A phenylalanine sits among the polar side chains of a helix in the target, the cyclic di-GMP phosphodiesterase response regulator RpfG from a Thermoflexales bacterium. That helix and a nearby proline-containing stretch form the site for an 85-residue minibinder.

Target sequence: MVDPISPSSQVQARILIVDDHPNTGFTLARILEGIRPPVEILIALNGQEALASVGAGVDILIVDYLMPDMTGLELIEQLRALPIRRPARTILISAHYSAELVELSQRVQVDDYLVKPVYPKQIRGLVEGVLCDLQSGKVKVATNESPADQGPSELNDAALEQIDVHEE

Starting binder: GLTEKQREILEDIIENDFDTLYLQLLEDIEDGESPGEAIFEMIEKYLKGVISKEELEEFKKELLDAIGDREKAREVLRNFVEKYQ

Folding the sequences together gives this model.
């Protein structure tokens, strides 16, 4: 009865994880494995591999800032220049936090900026939120300029205010 | 001992992935789940054929005993890797 045309496979969001450390992609994929509705996870080890992997597009991009061939910000810009479906959400991960990187992330309009270590509940919550928005139809047609979504990220502002307290 | 590739991978885990794996381990314990599957799966993946089952179980116990102190837990992993240098 649940055979050929199961509706459950129609809501499979595609997540691309880009990090030059192969264990990081595996770690994040394991953290995201139990999320519902089910997701397709793609892992790339650098920006060029990511560009080759996107196909018609991905719904969520999770990318490390420092990679050997290009930065995560450069990758986000190049993906947005392609004639493909744009990610509904872009998540930048970085080993450090600086006002300069926050400014660059805002200029590129990164949706979320996370400083390592990545907290599993935080990343799961972000992904689940996007999946919820995709199901409710909040994603705009054609151009995903989502400037109405609080700009670069409210997490960046909250993290900045907490940096002096929690970075010991 | 460890091959050069195995050592490089484990050192990369210690440097780049351990903190997140540790946080997942804590989350599993707080939720009453089986502890630490992600981190132990990763270690088993790269140490297969190098360590005995008894050595792996001893490592798991040492890591769980250190669970309240992330840097102590990191040192458990670092010392484990160095033992097979």
């Amino acid at each position: 009865m649940v055979d050929p045309i199961s509706p459950s496979s129609q809501v499979q969001a595609r997540i691309l994880i880009v990090d030059d450390h192969p264990n990081t992609g595996f770690t994040l994929a394991r953290i995201l494995e139990g999320i519902r509705p089910p997701v397709e996870i793609l892992i790339a080890l650098n920006g060029q591999e990511a560009l080759a992997s996107v196909g018609a597009g991905v719904d969520i991009l999770i990318v490390d800032y420092l990679m050997p061939d290009m930065t995560g910000l450069e990758l986000i810009e190049q993906l947005r220049a392609l004639p493909i479906r744009r990610p509904a959400r872009t998540i930048l991960i970085s080993a450090h936090y600086s006002a300069e990187l926050v400014e660059l992330s805002q200029r590129v309009q990164v949706d979320d900026y996370l400083v390592k270590p990545v907290y599993p509940k935080q990343i799961r919550g972000l992904v689940e939120g996007v999946l919820c928005d995709l199901q409710s139809g909040k994603v705009k047609v054609a151009t995903n300029e989502s400037p109405a979504d609080q700009g670069p990220s409210e997490l960046n502002d909250a993290a900045l205010e907490q940096i002096d307290v929690h970075e010991e | 001992g460890l091959t050069e590739k195995q050592r490089e991978i484990l050192e990369d885990i210690i440097e780049n992935d351990f903190d997140t794996l540790y946080l997942q381990l804590l989350e599993d314990i707080e939720d009453g789940e089986s502890p630490g599957e992600a981190i132990f799966e990763m270690i088993e993946k790269y140490l297969k054929g190098v360590i005995s089952k008894e050595e792996l179980e001893e490592f798991k116990k040492e890591l769980l005993d250190a669970i309240g102190d992330r840097e102590k837990a990191r040192e458990v992993l670092r010392n484990f890797v160095e033992k097979y240098q």

All structures and effects described here come from computer predictions of the interface, not from measurements.

The binder's first helix runs from target His21, Asn23 and Thr24, past Thr27 and Pro117, to Pro120, Lys121 and Arg124. Its second helix meets target Asn23, Arg30 and the phenylalanine, Phe26. Each step makes replacements in the best design so far and is judged against it.

## Step 1: Arg70 to Lys

Arg70, in the binder's fourth helix, only grazes target Pro117. Replacing it with Lys is expected to reduce affinity sharply, and it is not kept. The variant has no reliable placement on the target. Charge is preserved, so arginine's shape or hydrogen bonding may matter, but its marginal contact does not explain the loss.

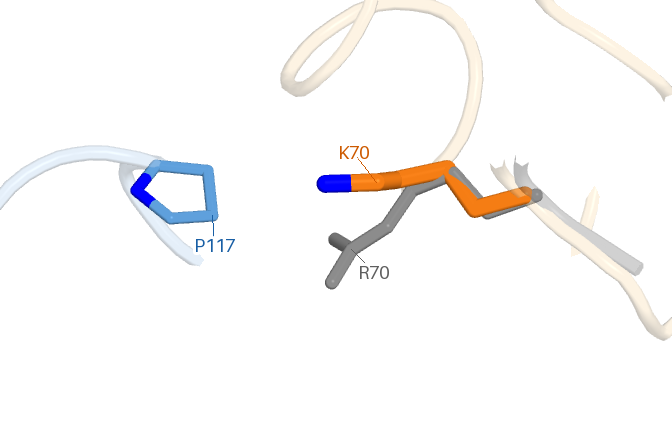
Binder Arg70 to Lys, overlaid on the earlier pose near target Pro117, with the old side chain gray, the new one orange and the target blue. Each close-up shows one of several predicted models, with close polar atoms joined by dashes; the description keeps to bonds found in a majority of the models.

## Step 2: Asp19 to Asn

Binder Asp19, in the first helix, rests against target Pro117. The calculation strongly disfavors Asn here and yields no dependable complex. The two side chains are nearly the same size, which suggests that the carboxylate matters, although a contact with proline does not reveal why. Asp19 stays.

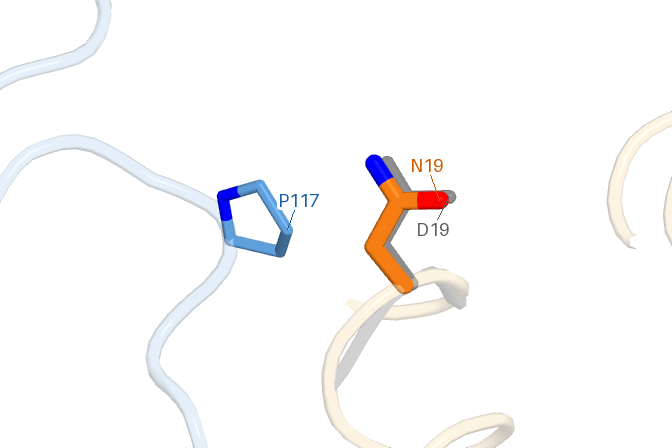
Binder Asp19 to Asn, overlaid on the earlier pose beside target Pro117.

## Step 3: Arg70 to Ala

Binder Arg70, at the fringe of target Pro117, is now cut back to Ala. This variant is predicted to bind worse, and its position is uncertain. The penalty is smaller than with Lys, so loss of positive charge cannot account for both results. Arg70, which is retained, may instead support the binder's own structure.

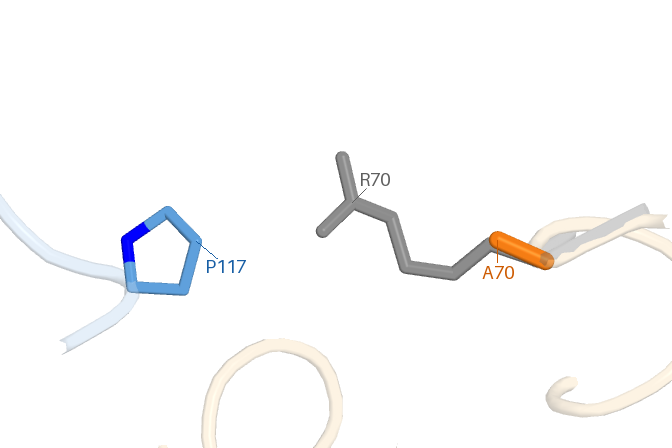
Binder Arg70 to Ala, overlaid on the earlier pose near target Pro117.

## Step 4: Asp17 to Asn and Met42 to Phe

Binder Asp17 lies against target Asn23 and Thr24, hydrogen bonding to the threonine's side chain and backbone. Binder Met42, in the second helix, touches target Asn23 and Phe26. Together, the replacements are predicted to be very damaging, and both are dropped.

No trustworthy pose emerges. A carboxylate suits the exposed backbone amides at the start of a target helix, so Asn may be a poorer partner, while Phe may be too bulky. Their effects cannot be separated.

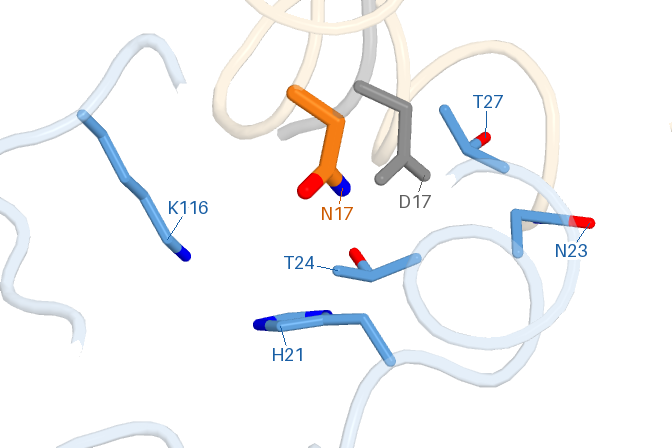
Binder Asp17 to Asn, overlaid on the earlier pose among target His21, Asn23, Thr24, Thr27 and Lys116.

## Step 5: Gln24 to His

Binder Gln24 sits against target Pro120 and hydrogen bonds to target Arg124. His is computed to be unfavorable and is not adopted. The binding geometry becomes uncertain, perhaps because a rigid ring cannot reach the arginine as the flexible amide does.

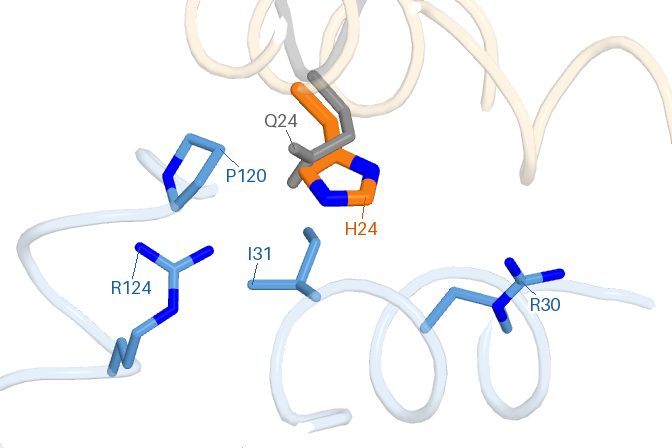
Binder Gln24 to His, with target Arg30, Ile31, Pro120 and Arg124.

## Step 6: Gln24 to Glu and Glu41 to Ala

The same binder glutamine, next to target Pro120 and Arg124, changes along with binder Glu41, which forms a salt bridge with target Arg30. Predicted affinity is about the same, so the starting design remains in place.

Glu24 keeps the proline contact and forms a salt bridge with target Arg124, while Ala41 merely touches target Arg30. Binder Lys45 gains packing against target Phe26, but binder Asp12 and Thr20 lose theirs against target His21 and Thr27. One salt bridge may compensate for the other, or both replacements may matter little.

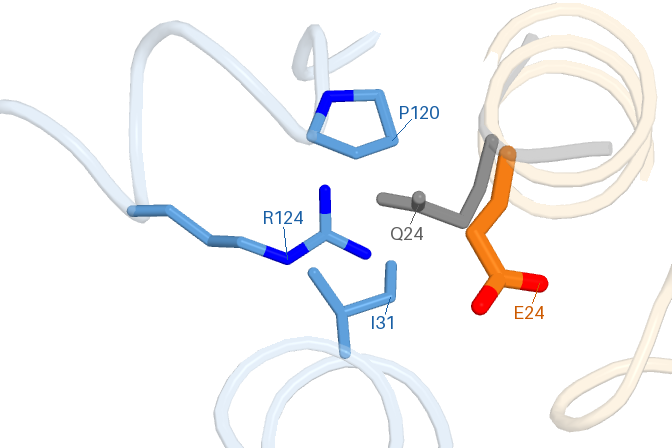
Binder Gln24 to Glu near target Ile31, Pro120 and Arg124, with the old binder overlaid on the new pose.

## Step 7: Met42 to Leu

Binder Met42, which leans on target Asn23 and Phe26, is replaced alone. Leu is expected to enhance affinity and becomes part of the best design so far.

It keeps the same partners, and binder Thr20 now packs against target Val118. Leucine is similar to methionine in size but less flexible, so it may offer the aromatic ring a better-defined nonpolar surface.

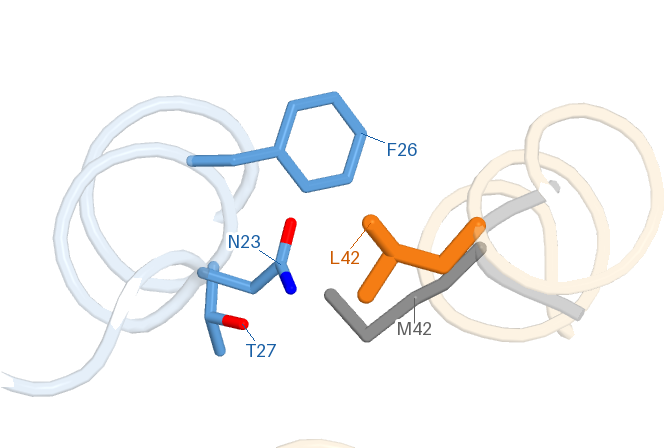
Binder Met42 to Leu, with target Asn23, Phe26 and Thr27.

## Step 8: Arg70 to Lys, with Leu42 present

Binder Arg70 still only brushes target Pro117. In this background, Lys is disfavored by the calculation, though less severely than before, and Arg stays.

Lys70 makes no consistent target contact. Target His21 also loses its packing with binder Asp12 and its hydrogen bond with binder Asn16, which suggests that position 70 indirectly affects how the first helix sits.

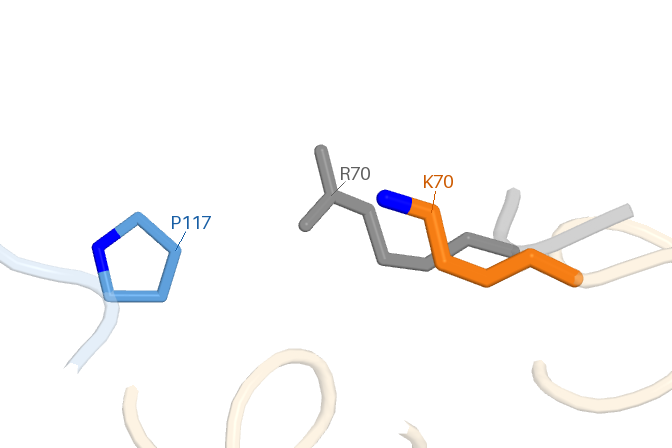
Binder Arg70 to Lys beside target Pro117.

## Step 9: Leu64 to Ile

Leu64, in the binder's third helix, has no lasting contact with the target. With Ile, the design is predicted to bind much worse and is set aside. It cannot be placed with confidence, and interface contacts offer no explanation. Moving the side-chain branch closer to the backbone may disturb packing within the binder.

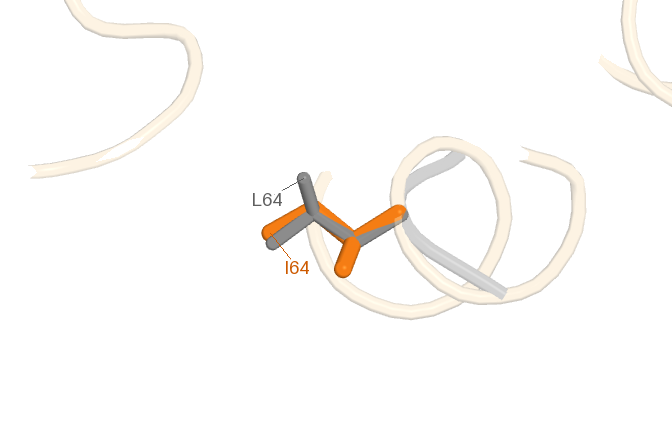
Binder Leu64 to Ile, overlaid on the earlier pose, with no target residue close enough to draw.

## Step 10: Ala38 to Ile

Binder Ala38, in the second helix, touches target Arg30. Replacing it with Ile is computed to be highly favorable, and Ile38 is carried forward with Leu42.

The larger side chain reaches target Ile31 as well as Arg30. It probably fills space that a methyl group leaves open beside the arginine's nonpolar stem. The gain comes even though binder Asn16 loses its hydrogen bond to target His21 and binder Thr20 stops packing against target Thr27 and Val118.

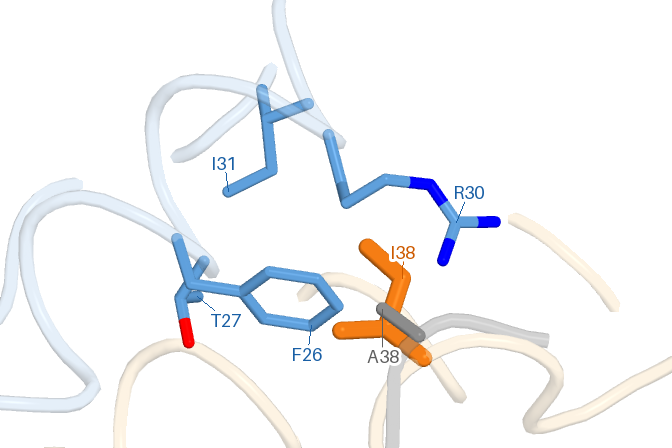
Binder Ala38 to Ile, with target Phe26, Thr27, Arg30 and Ile31.

## Step 11: Ile38 to Val

Binder Ile38, lying against target Arg30 and Ile31, is shortened by one carbon. Val is predicted to be tolerated without a clear gain, so Ile remains.

Val38 touches only target Arg30. This refines the previous lesson: reaching target Ile31 seems dispensable, and the benefit more likely comes from having a branched nonpolar group larger than alanine's.

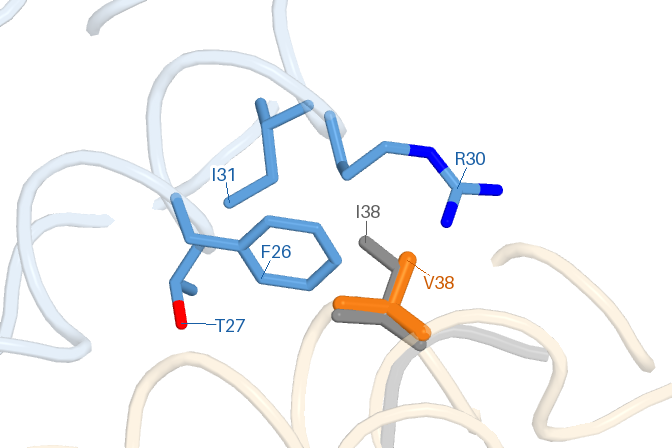
Binder Ile38 to Val, facing target Phe26, Thr27, Arg30 and Ile31.

## Step 12: Asn16 to Ala and Asp17 to His

Binder Asn16 rests on target His21, while binder Asp17 touches and hydrogen bonds to target Thr24. The pair of replacements is expected to reduce affinity greatly, and neither is kept.

No reliable complex is obtained. Both variants that remove Asp17 fare badly, consistent with a need for a small acidic group there. Each carries a second replacement, however, so the case is not settled.

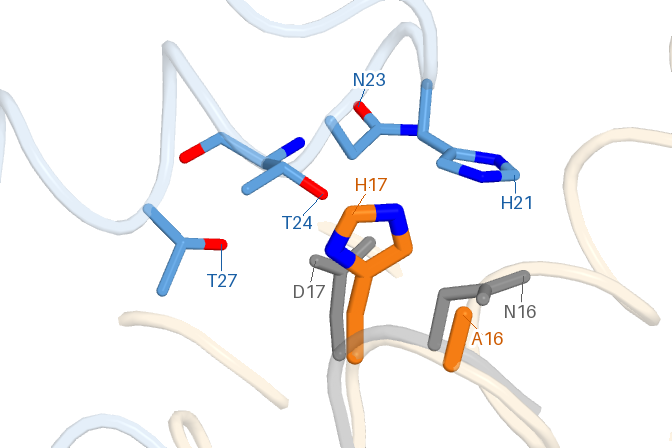
Binder Asn16 to Ala and Asp17 to His, overlaid on the earlier pose near target His21, Asn23, Thr24 and Thr27.

## Step 13: Ile9 to Met and Leu56 to Phe

Binder Ile9, in the first helix, scarcely reaches target Asn23, and binder Leu56, in the third, has no regular target partner. The calculation favors the combination, and both replacements join the best design so far.

Met9 lies against target Pro22 and makes a backbone hydrogen bond with target Asn23, while binder Asn16 loses its packing with target His21. Phe56 stays off the interface. Methionine's reach may extend the contact surface, but Phe56 could contribute through the fold, so neither earns sole credit.

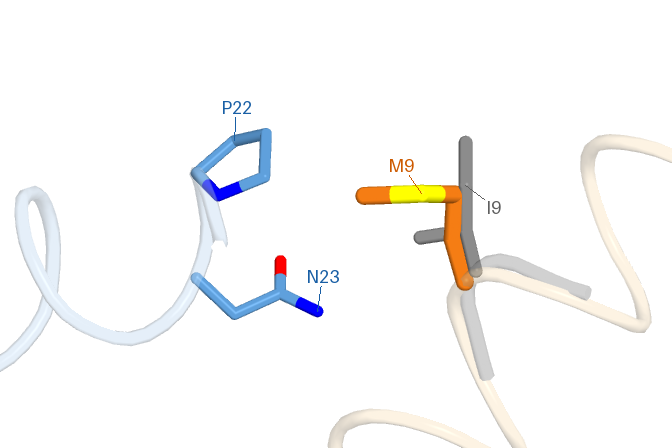
Binder Ile9 to Met, with target Pro22 and Asn23.

## Step 14: Ile13 to Leu

Binder Ile13 sits against target Asn23. Leu leaves the expected affinity essentially unchanged and is not taken up.

It keeps that contact, although binder Leu42 loses its own with the same asparagine, and binder Glu27 gains a hydrogen bond to the backbone of target Lys121. Either isomer seems able to cover this spot.

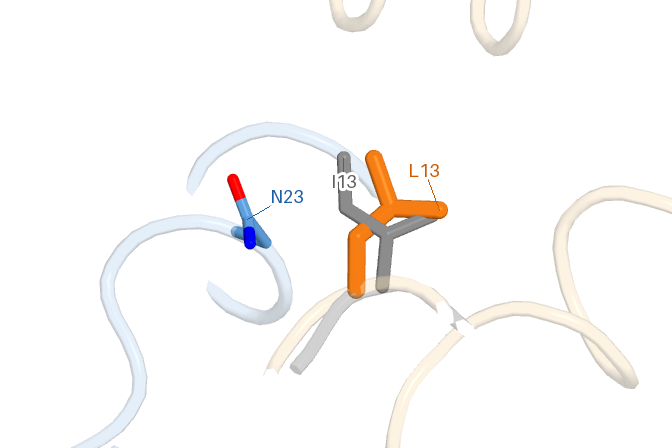
Binder Ile13 to Leu beside target Asn23.

## Step 15: Leu21 to Tyr

Binder Leu21 meets target Thr27 in the middle of the site. Tyr is predicted to be severely damaging, so Leu is retained.

Tyr21 both touches and hydrogen bonds to the threonine. Binder Ile38 also reaches it, and binder Glu27 and Asp31 form new polar links with target Lys121. Yet binder Ile13 and Asp17 lose their packing against target Asn23, and binder Gln24 loses its hydrogen bond to target Arg124. The large ring probably shifts the first helix, costing more than the added contacts return.

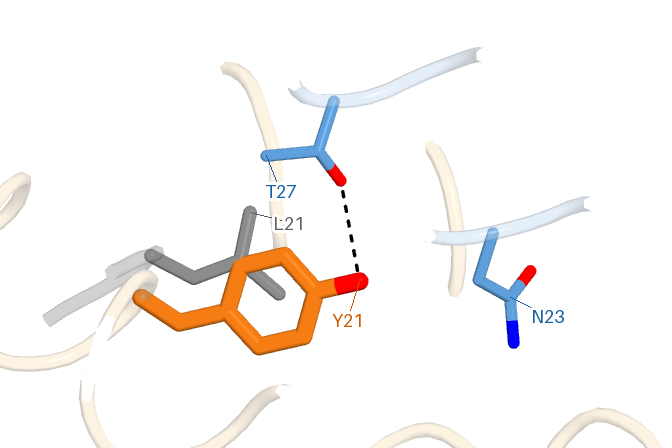
Binder Leu21 to Tyr, with target Asn23 and Thr27.

## Step 16: Asp28 to Glu

Binder Asp28, late in the first helix, makes no sustained target contact. Glu is computed to be neutral, and Asp stays. The longer side chain still finds no partner, which may explain the result, although binder Glu27 picks up a hydrogen bond to the backbone of target Lys121.

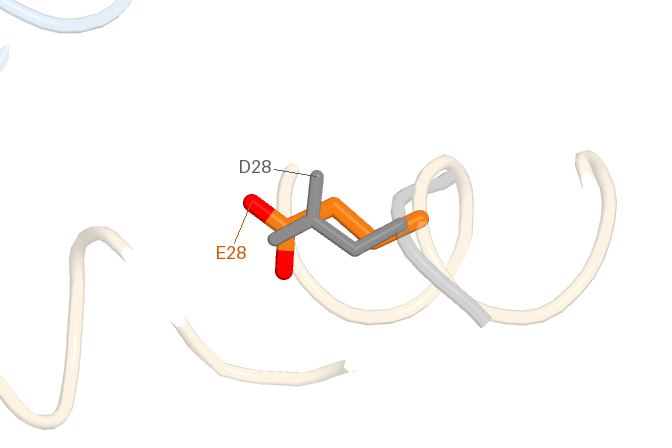
Binder Asp28 to Glu, with no target residue near enough to show.

## Step 17: Glu37 to Ser

Binder Glu37, in the second helix, forms a salt bridge with target Arg30. The Ser variant is predicted to bind about equally well and is not carried forward.

Ser37 has no consistent target contact, while binder Ile38 gains one with target Phe26. The bridge may be expendable because binder Glu41 can pair with the same arginine.

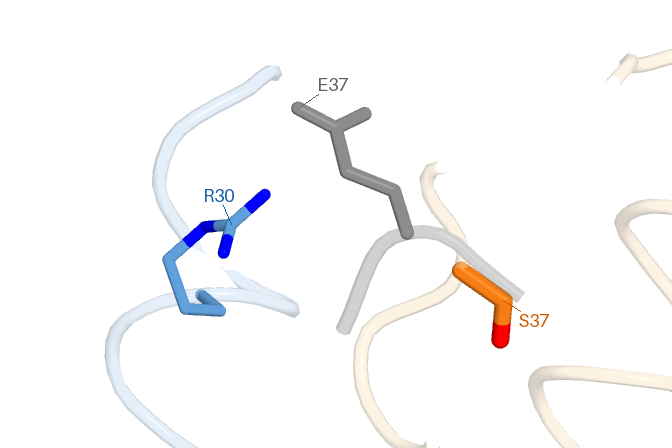
Binder Glu37 to Ser near target Arg30.

## Step 18: Leu23 to Ile

Binder Leu23 lies across target Tyr119 and Pro120. The calculation shows no clear preference for Ile, so Leu remains.

Ile23 keeps both partners and adds target Pro117. Binder Glu27 also touches target Pro120 and hydrogen bonds to the backbone of target Lys121. This surface of rings appears to accept either aliphatic shape, with little to gain from the extra contacts.

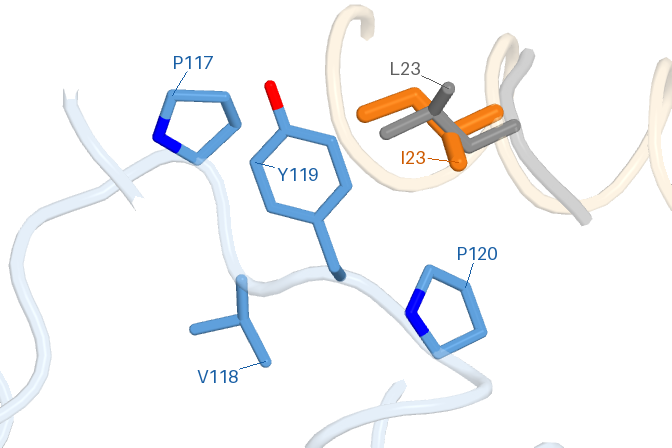
Binder Leu23 to Ile, with target Pro117, Val118, Tyr119 and Pro120.

## What the predictions favor

The best design overall is: GLTEKQREMLEDIIENDFDTLYLQLLEDIEDGESPGEIIFELIEKYLKGVISKEEFEEFKKELLDAIGDREKAREVLRNFVEKYQ

It carries Ile9 to Met, Ala38 to Ile, Met42 to Leu and Leu56 to Phe. Its interface is modelled with confidence, and it is predicted to bind far better than the starting design.

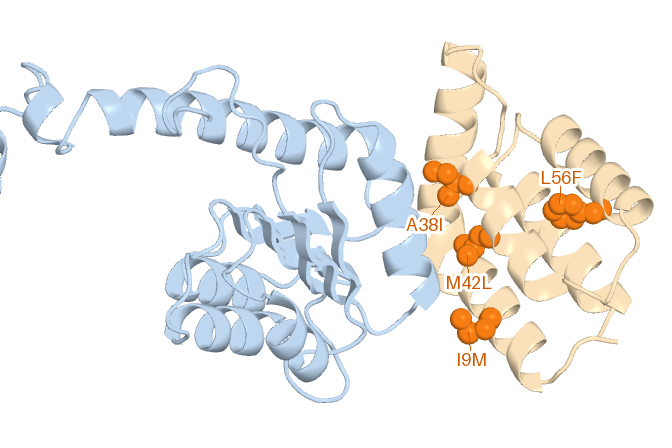
The final complex, with the target pale blue, the binder pale orange and the side chains that differ from the start as orange spheres.

The predictions favor medium-sized aliphatic side chains against the target helix. On the binder, that means Ile or Val at position 38 beside target Arg30, Leu at 42 against target Phe26, Leu at 21 over target Thr27, and Ile or Leu at 13 by target Asn23. Binder position 23 accepts Leu or Ile against target Tyr119 and Pro120. Binder Met9 and Phe56 are favored as a pair.

Polar contacts frame this packing. Binder Asp12 hydrogen bonds to target His21 and Asn23, binder Tyr46 to target Asn23, binder Asp17 to target Thr24, and binder Thr20 to the backbone of target Val118. Target Arg124 is met by binder Glu27 and Gln24, where Glu is also tolerated in the one combination tried. Around target Arg30, nonpolar packing seems to matter more than any single salt bridge.

The calculations argue against Tyr at binder position 21 and His at 24, and probably against removing Asp17. They also favor keeping binder Asp19, Leu64 and Arg70, where even conservative replacements are predicted to be damaging despite little or no contact with the target.